The starting design is an antibody Fv directed at the lactose/cellobiose-specific IIB subunit of a PTS system from Olsenella profusa. Its heavy-chain CDR-H3 lies against the target's helices, while CDR-H2 and light-chain CDR-L3 meet an adjoining loop. All structures and binding effects described here are computed predictions, not measurements.

Target: MRKVYLFCSAGMSTSMLAQRMQAVADEHEIPVRVDAFSVKQVDDICASDHPDVMLIGPQARFMYDSIHERHPDIPCAVIDQDDYGSLNGDRVLRQAIYLLKHEKQEGRA

Starting design: VH: QVQLVQSGAEVKKPGSSVKVSCKAFGGTDDVDIISWVRQAPGQGLEWMGRIFTDDGITNYAQKFQGRVTLIADKSTNTAYMELSSLRSEDTAVYYCAGQDLLDFNSGFDIWGQGTMVTVSS VL: DIQMTQSPSSLSASVGDRVTITCRASQGINKYLAWYQQKPEKAPKSLIYAASNLQSGVPSRFSGSGSGTDFTLTISSLQPEDFATYYCQQALRYPYTFGGGTKVEIK

Predicted structure:
Amino acid sequence: MRKVYLFCSAGMSTSMLAQRMQAVADEHEIPVRVDAFSVKQVDDICASDHPDVMLIGPQARFMYDSIHERHPDIPCAVIDQDDYGSLNGDRVLRQAIYLLKHEKQEGRA
Amino acid sequence: QVQLVQSGAEVKKPGSSVKVSCKAFGGTDDVDIISWVRQAPGQGLEWMGRIFTDDGITNYAQKFQGRVTLIADKSTNTAYMELSSLRSEDTAVYYCAGQDLLDFNSGFDIWGQGTMVTVSS
Amino acid sequence: DIQMTQSPSSLSASVGDRVTITCRASQGINKYLAWYQQKPEKAPKSLIYAASNLQSGVPSRFSGSGSGTDFTLTISSLQPEDFATYYCQQALRYPYTFGGGTKVEIK
Repeated sequence: MRKVYLFCSAGMSTSMLAQRMQAVADEHEIPVRVDAFSVKQVDDICASDHPDVMLIGPQARFMYDSIHERHPDIPCAVIDQDDYGSLNGDRVLRQAIYLLKHEKQEGRA
Repeated sequence: QVQLVQSGAEVKKPGSSVKVSCKAFGGTDDVDIISWVRQAPGQGLEWMGRIFTDDGITNYAQKFQGRVTLIADKSTNTAYMELSSLRSEDTAVYYCAGQDLLDFNSGFDIWGQGTMVTVSS
Repeated sequence: DIQMTQSPSSLSASVGDRVTITCRASQGINKYLAWYQQKPEKAPKSLIYAASNLQSGVPSRFSGSGSGTDFTLTISSLQPEDFATYYCQQALRYPYTFGGGTKVEIK
């Protein structure tokens, strides 16, 4: 079971987006687990549970470089602002799947 | 262009097991899921199960649960289907079919050539 | 499990005829339906994915339509090379069941 973890700023509906992503995965029976956490928890979560993919909410975009530098072995990207705002679970899930494969990042970086 | 190449035809006795291989060549990063589909002579297509090649998670059709085992070996880009307790009605052509995980709901666009398994005394 | 009911089971038609094959799912599958062509002693070949999208290299005389539970494959002008058996398949969730097939014979 691959772990797809969302990290966002406090006070937003990150759990709502994670729930929509999980619903898409469950409907299509894709073996992923999607959970949401505060962006302040990134280091603790990586130490204890080691996610397979990290997605950073657009409100916490400024933390992307520092997170990636501290955890270069874990694929990481910022969620598209429109997909986050519309809670587009399908598109964000496909972004996570792309990162799990590393296919386009390796080919283009 | 991804290509799936399967092992050769087999003749087996009832009660034995068969293991069919399916090796991926070319853009193997585009084959994340291997399904197995069989076709008895003169019959339709029957989905047996699938395996996710990166972590080995499997899902089986209930009819084959307990008799089929799917294995993926990432080091050789080869998937295997093992069917145990063979009966004469297991005589069929066995196909492997591949999917890209990004296209998880688009059916199977890549097929192996098929492996005939004949079960007879 | 989602059962796929395909009809007719067989048909005979002349070159140039319009051929229609139907497929019904026992539950809603949105647009997640695939169509395959299989010639004797060959692996199935993907024709259509997501109900209406032609696979690369498939002639434009093939088309697919439908959503939910009722789906149609149409061959607008049957050609001699279209002699084959056609299968639908739901691609929503496992077990990824197939229709019973439609054998198309050319007169």

Numbering is sequential along each chain.

## Round 1: heavy-chain Phe52

Heavy-chain Phe52 in CDR-H2 rests against target Pro31, so what happens if we change phenylalanine 52 to valine? The change is expected to hurt. No reliable pose emerges, perhaps because valine is too short to cover the proline ring.

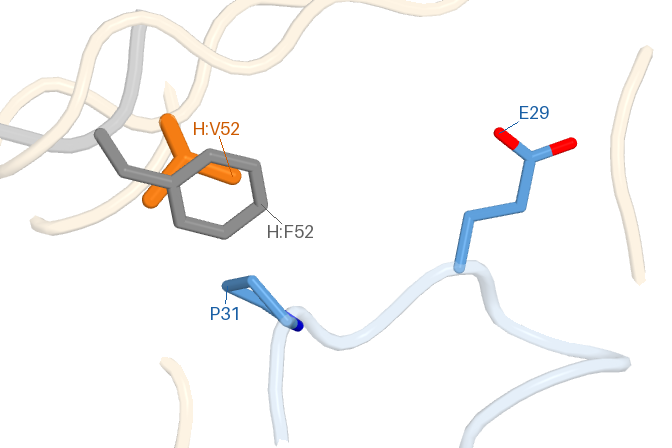
Heavy-chain phenylalanine 52 (gray) to valine (orange), with target Glu29 and Pro31 (blue). Dashes in these pictures mark polar contacts in a single prediction; only those that persist from model to model count as bonds in the text.

## Round 2: heavy-chain Asp55

In the same loop, Asp55 forms a salt bridge with target Arg2. What comes of changing aspartate 55 to tryptophan?

It is predicted to improve binding and becomes the current lead. Tryptophan lies across target Arg2, Pro31, Leu100 and Lys104. Covering their nonpolar parts probably outweighs losing both this salt bridge and the one from heavy-chain Asp54.

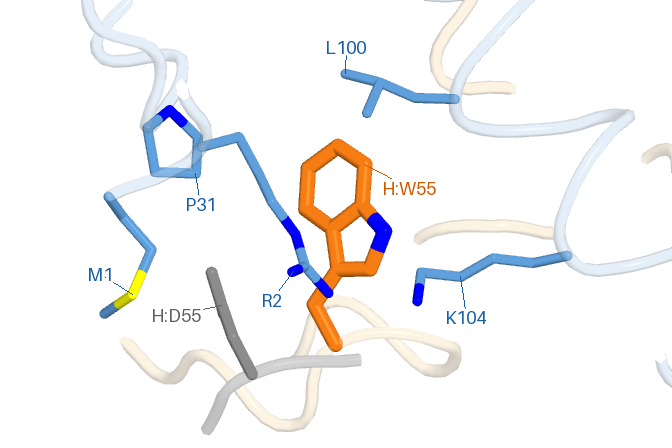
Heavy-chain aspartate 55 to tryptophan, with target Arg2, Pro31, Leu100 and Lys104.

## Round 3: heavy-chain Phe104

Phe104 in CDR-H3 nestles among target Val24, His28, Ile30, Arg94 and Ile97. How does phenylalanine 104 to arginine fare? The predicted effect is strongly negative, and the binder's placement becomes uncertain. A positive charge likely suits neither the hydrophobic patch nor target Arg94.

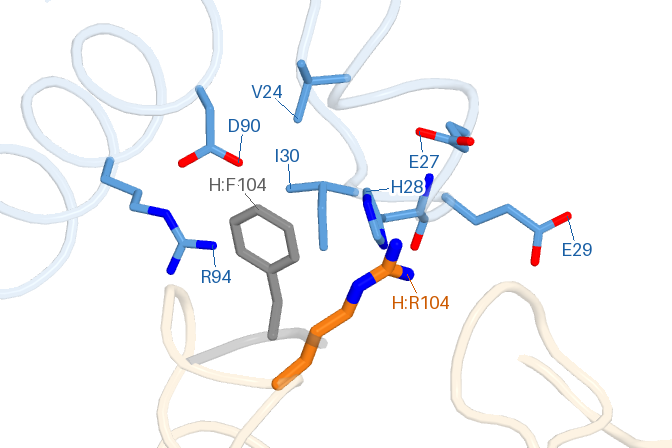
Heavy-chain phenylalanine 104 to arginine, laid onto the earlier pose, with target His28, Ile30 and Arg94.

## Round 4: heavy-chain Asp29

Asp29 in CDR-H1 makes backbone hydrogen bonds to target Lys101 and Gln105, and leans on the latter. Does changing aspartate 29 to tyrosine matter? By the score it is about level, so the current lead stays. Tyrosine makes no lasting target contact, suggesting that this position contributes little.

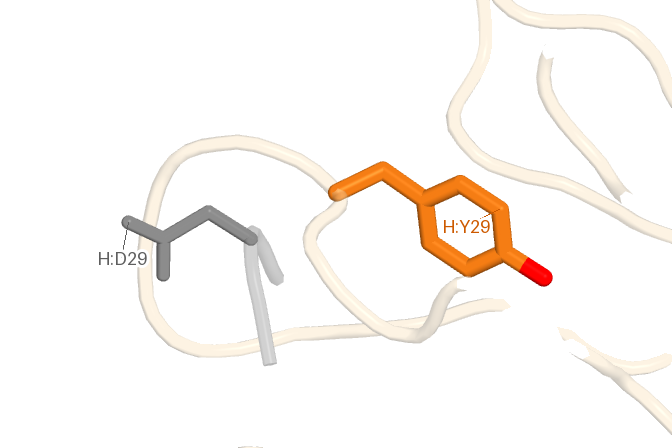
Heavy-chain aspartate 29 to tyrosine, with the old binder laid onto the new pose and no target residue near enough to draw.

## Round 5: light-chain Leu92

Leu92 in CDR-L3 touches target Glu27 and His28. What would you expect from leucine 92 to serine?

Predicted binding hardly moves, and leucine stays. Serine only grazes target Glu27 and Glu29. Neighbours may compensate: light-chain Tyr32 now meets that Glu27, and light-chain Tyr96 hydrogen-bonds to that Glu29.

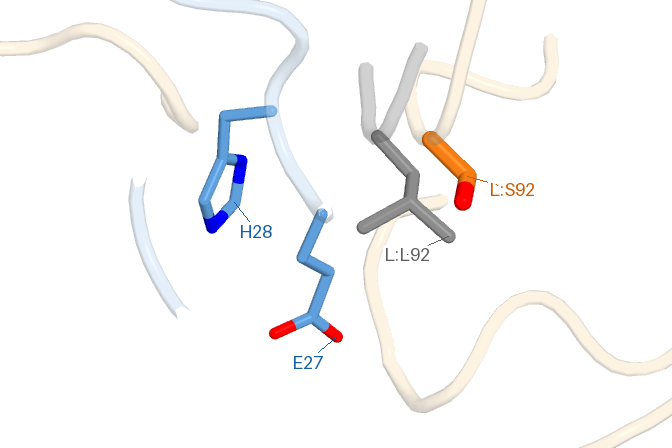
Light-chain leucine 92 to serine, with target Glu27 and His28.

## Round 6: heavy-chain Trp55

Trp55 covers target Arg2, Pro31, Leu100 and Lys104. With positive charges nearby, what does tryptophan 55 to glutamate do? It is far inferior by the score and yields no dependable pose. Both acidic residues trail tryptophan, which suggests that broad packing matters more here than pairing charges.

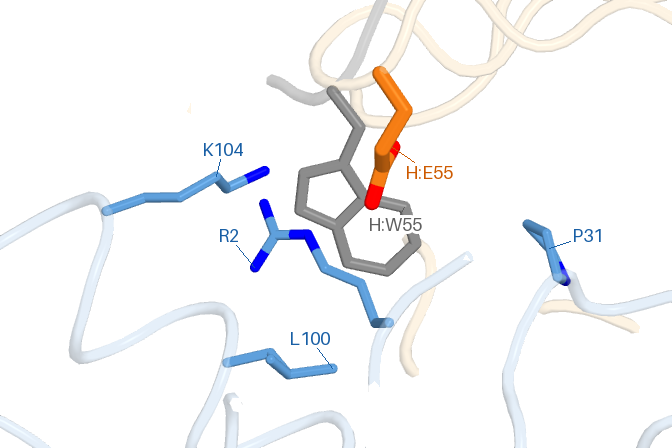
Heavy-chain tryptophan 55 to glutamate, with target Arg2, Pro31, Leu100 and Lys104.

## Round 7: heavy-chain Phe104

What about phenylalanine 104 to tyrosine, amid target Val24, His28, Ile30, Arg94 and Ile97? The predicted effect is roughly neutral, and phenylalanine stays. Tyrosine keeps these contacts except Val24 and adds a hydrogen bond to target Asp90. The shared aromatic ring seems to be what counts.

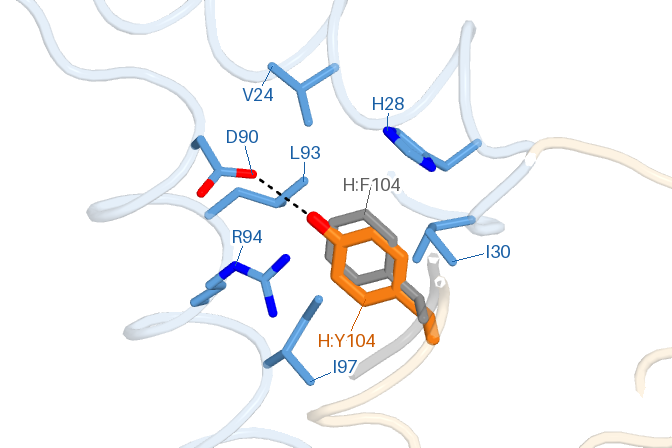
Heavy-chain phenylalanine 104 to tyrosine, with target His28, Ile30, Asp90, Arg94 and Ile97.

## Round 8: heavy-chain Leu102

Leu102 in CDR-H3 presses against target Ile97, Tyr98 and Lys101, with a backbone hydrogen bond to target Arg94. How does the site take leucine 102 to glutamate? The change is predicted to impair binding, and no clear pose results. Burying a carboxylate probably costs more than the nearby positive charges repay.

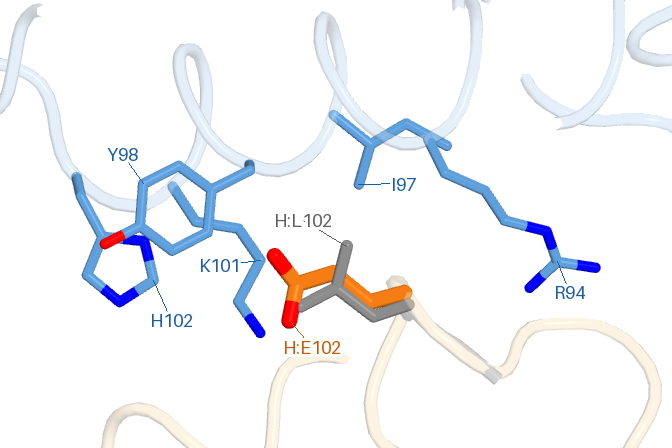
Heavy-chain leucine 102 to glutamate, with target Arg94, Ile97, Tyr98 and Lys101.

## Round 9: heavy-chain Leu102

And leucine 102 to tryptophan, against that same stretch of target helix? This is expected to hurt badly. The binder cannot be placed reliably, possibly because the ring is too bulky. Taken with glutamate, it suggests a need for both nonpolar character and moderate size.

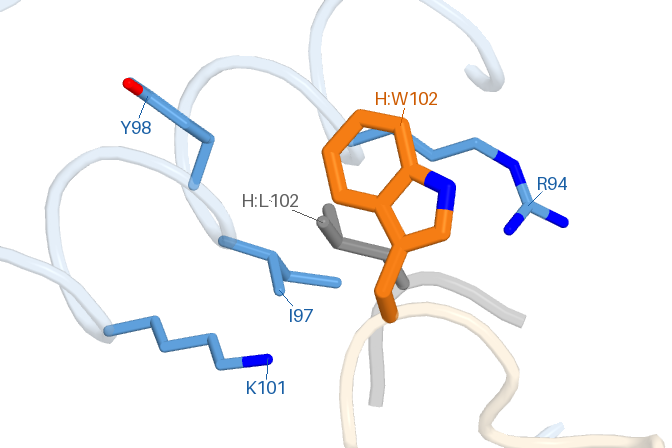
Heavy-chain leucine 102 to tryptophan, with target Arg94, Ile97, Tyr98 and Lys101.

## Round 10: heavy-chain Leu101

Next door, Leu101 touches target Ile97. Where does leucine 101 to phenylalanine take us?

The variant is superior by the score and becomes the current lead. The ring reaches target Ile30 as well as Ile97, plausibly filling the hydrophobic patch better, although heavy-chain Trp55 loses contact with target Pro31.

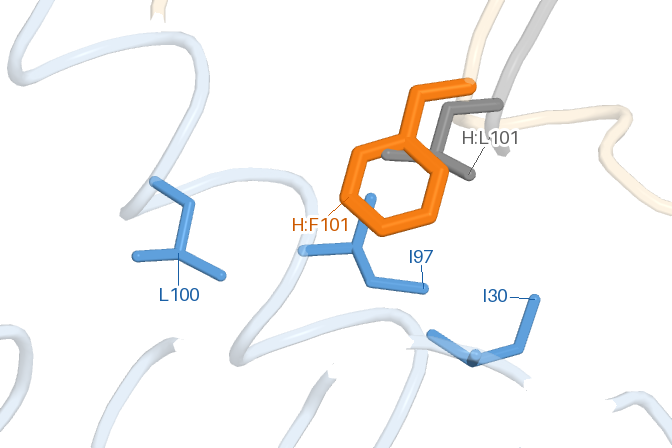
Heavy-chain leucine 101 to phenylalanine, with target Ile30, Ile97 and Leu100.

## Round 11: heavy-chain Ile57

Ile57 in CDR-H2 sits against target Pro31. What follows from isoleucine 57 to threonine? The change is predicted to impair binding severely, leaving the pose unresolved. Threonine is similarly branched but smaller and polar, so it probably covers the proline poorly.

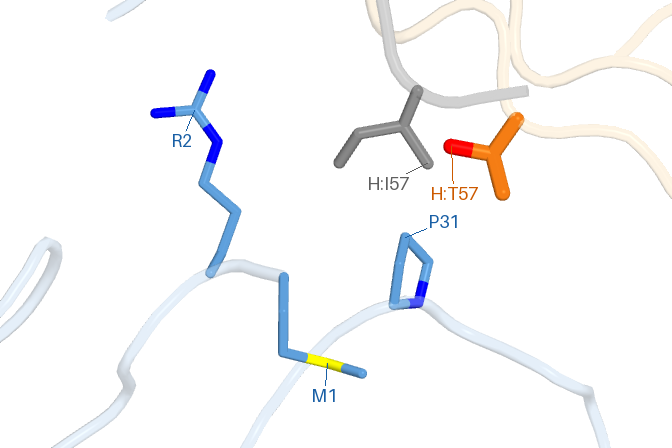
Heavy-chain isoleucine 57 to threonine, with target Met1, Arg2 and Pro31.

## Round 12: light-chain Leu92

In the current lead, Leu92 contacts target Glu27 and His28, with a backbone hydrogen bond to the histidine. What if we change leucine 92 to glycine?

The predicted effect is positive, and glycine is carried forward. The backbone bond survives while its surroundings rearrange. Target Glu27 gains a salt bridge with light-chain Arg93 and a backbone-to-backbone hydrogen bond with light-chain Tyr94, and heavy-chain Arg50 bonds to the backbone of target His28. That histidine loses packing from heavy-chain Asn105 and light-chain Tyr32, and light-chain Arg93 leaves target Glu29. Since serine made little difference in an earlier lead, glycine's backbone freedom may matter more than smallness.

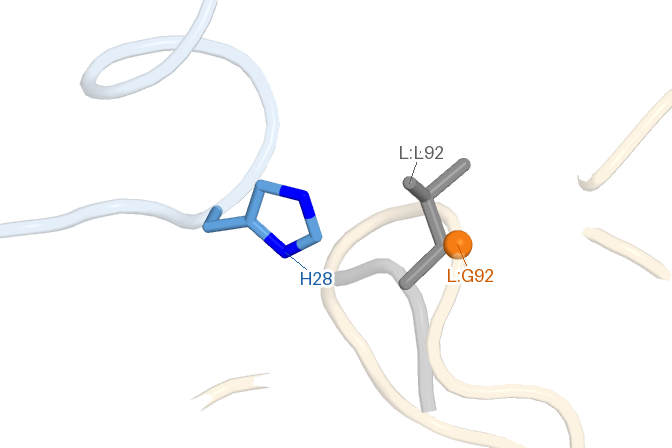
Light-chain leucine 92 to glycine, with target His28 and the old binder laid onto the new pose.

## Round 13: heavy-chain Asn105

Asn105 in CDR-H3 now hydrogen-bonds to target Arg94. How does asparagine 105 to tryptophan compare? It is far inferior by the score, with no trustworthy pose. The large ring likely forfeits the hydrogen bond and crowds the loop.

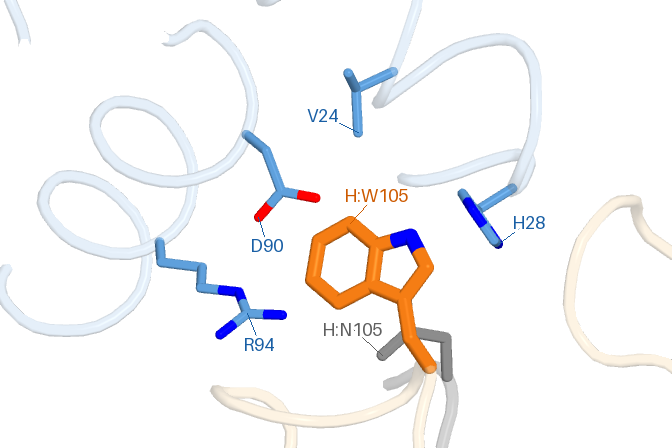
Heavy-chain asparagine 105 to tryptophan, with target Val24, His28, Asp90 and Arg94.

## Round 14: heavy-chain Asp54

Asp54 in CDR-H2 has no stable target partner in the current lead. What does aspartate 54 to glutamine bring?

It is expected to help, and it joins the current lead. Glutamine hydrogen-bonds to the backbone of target Leu100, probably because it reaches farther and, unlike aspartate, can donate a hydrogen bond. Meanwhile light-chain Tyr96 loses its packing against target His28.

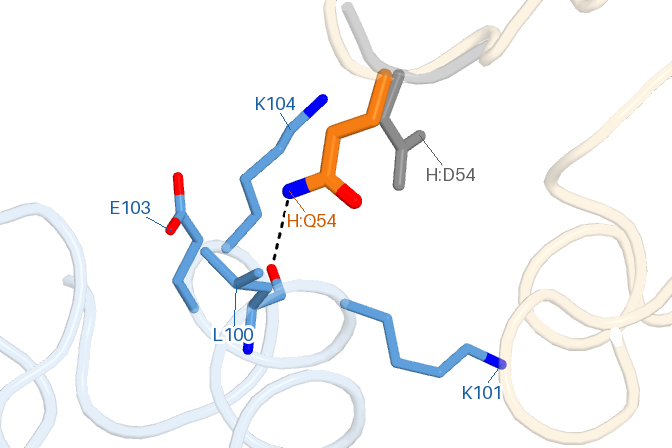
Heavy-chain aspartate 54 to glutamine, with target Leu100, Lys101, Glu103 and Lys104.

## Round 15: light-chain Tyr94

Tyr94 in CDR-L3 lies against target His28 and Glu29 and bonds backbone to backbone with target Glu27. What happens with tyrosine 94 to glutamine?

The predicted effect is strongly negative. Of those contacts, glutamine keeps only Glu29. Light-chain Arg93 stops touching target Glu27, and light-chain Tyr96 loses its hydrogen bond to target His28, though heavy-chain Asn105 and light-chain Tyr32 return to that histidine. The ring at position 94 may hold the loop in register.

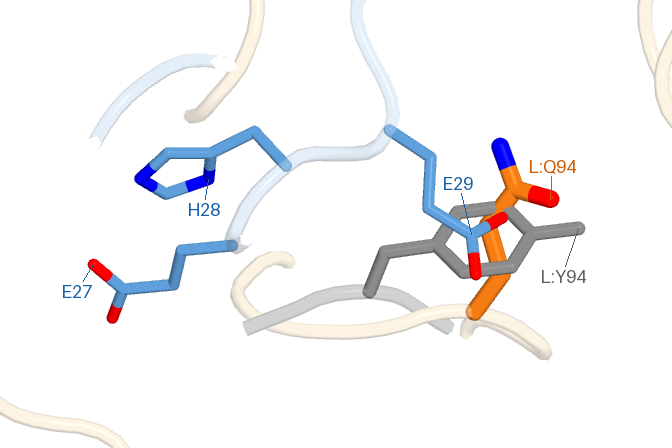
Light-chain tyrosine 94 to glutamine, with target Glu27, His28 and Glu29.

## What this target wants

The best design combines heavy-chain aspartate 54 to glutamine, aspartate 55 to tryptophan and leucine 101 to phenylalanine with light-chain leucine 92 to glycine. It is far superior to the start by the score, and its interface is predicted with confidence.

Best design: VH: QVQLVQSGAEVKKPGSSVKVSCKAFGGTDDVDIISWVRQAPGQGLEWMGRIFTQWGITNYAQKFQGRVTLIADKSTNTAYMELSSLRSEDTAVYYCAGQDFLDFNSGFDIWGQGTMVTVSS VL: DIQMTQSPSSLSASVGDRVTITCRASQGINKYLAWYQQKPEKAPKSLIYAASNLQSGVPSRFSGSGSGTDFTLTISSLQPEDFATYYCQQAGRYPYTFGGGTKVEIK

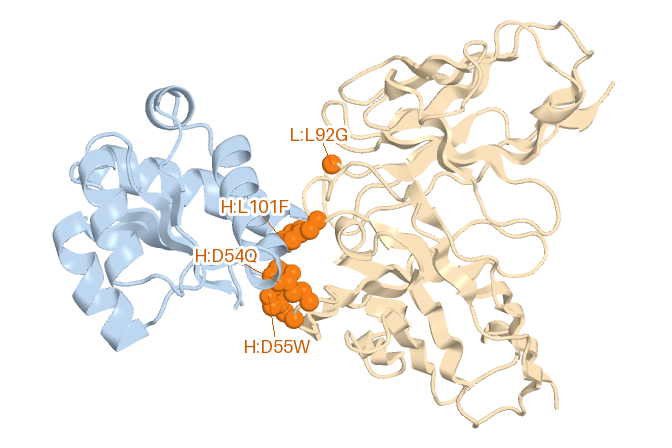
The whole final complex, with the target pale blue, the binder pale orange and the changed side chains as orange spheres.

The predictions favor a hydrophobic core of well-fitted side chains. In the heavy chain, that means aromatic rings at 101 and 104 over target Ile30 and Ile97, and leucine at 102 against the helix. Heavy-chain Phe52 and Ile57 cover target Pro31, while heavy-chain Trp55 spans target Arg2 and Leu100.

Around this core they favor hydrogen-bonding amides at heavy-chain 54 and 105, and light-chain Gly92 and Tyr94 beside target Glu27 to Glu29. Heavy-chain Asp32 and Asp100 keep their salt bridges to target Lys101, though no round tests them.

The predictions argue against charge at heavy-chain 55, 102 or 104, tryptophan at heavy-chain 102 or 105, smaller side chains facing target Pro31, and losing the ring at light-chain 94.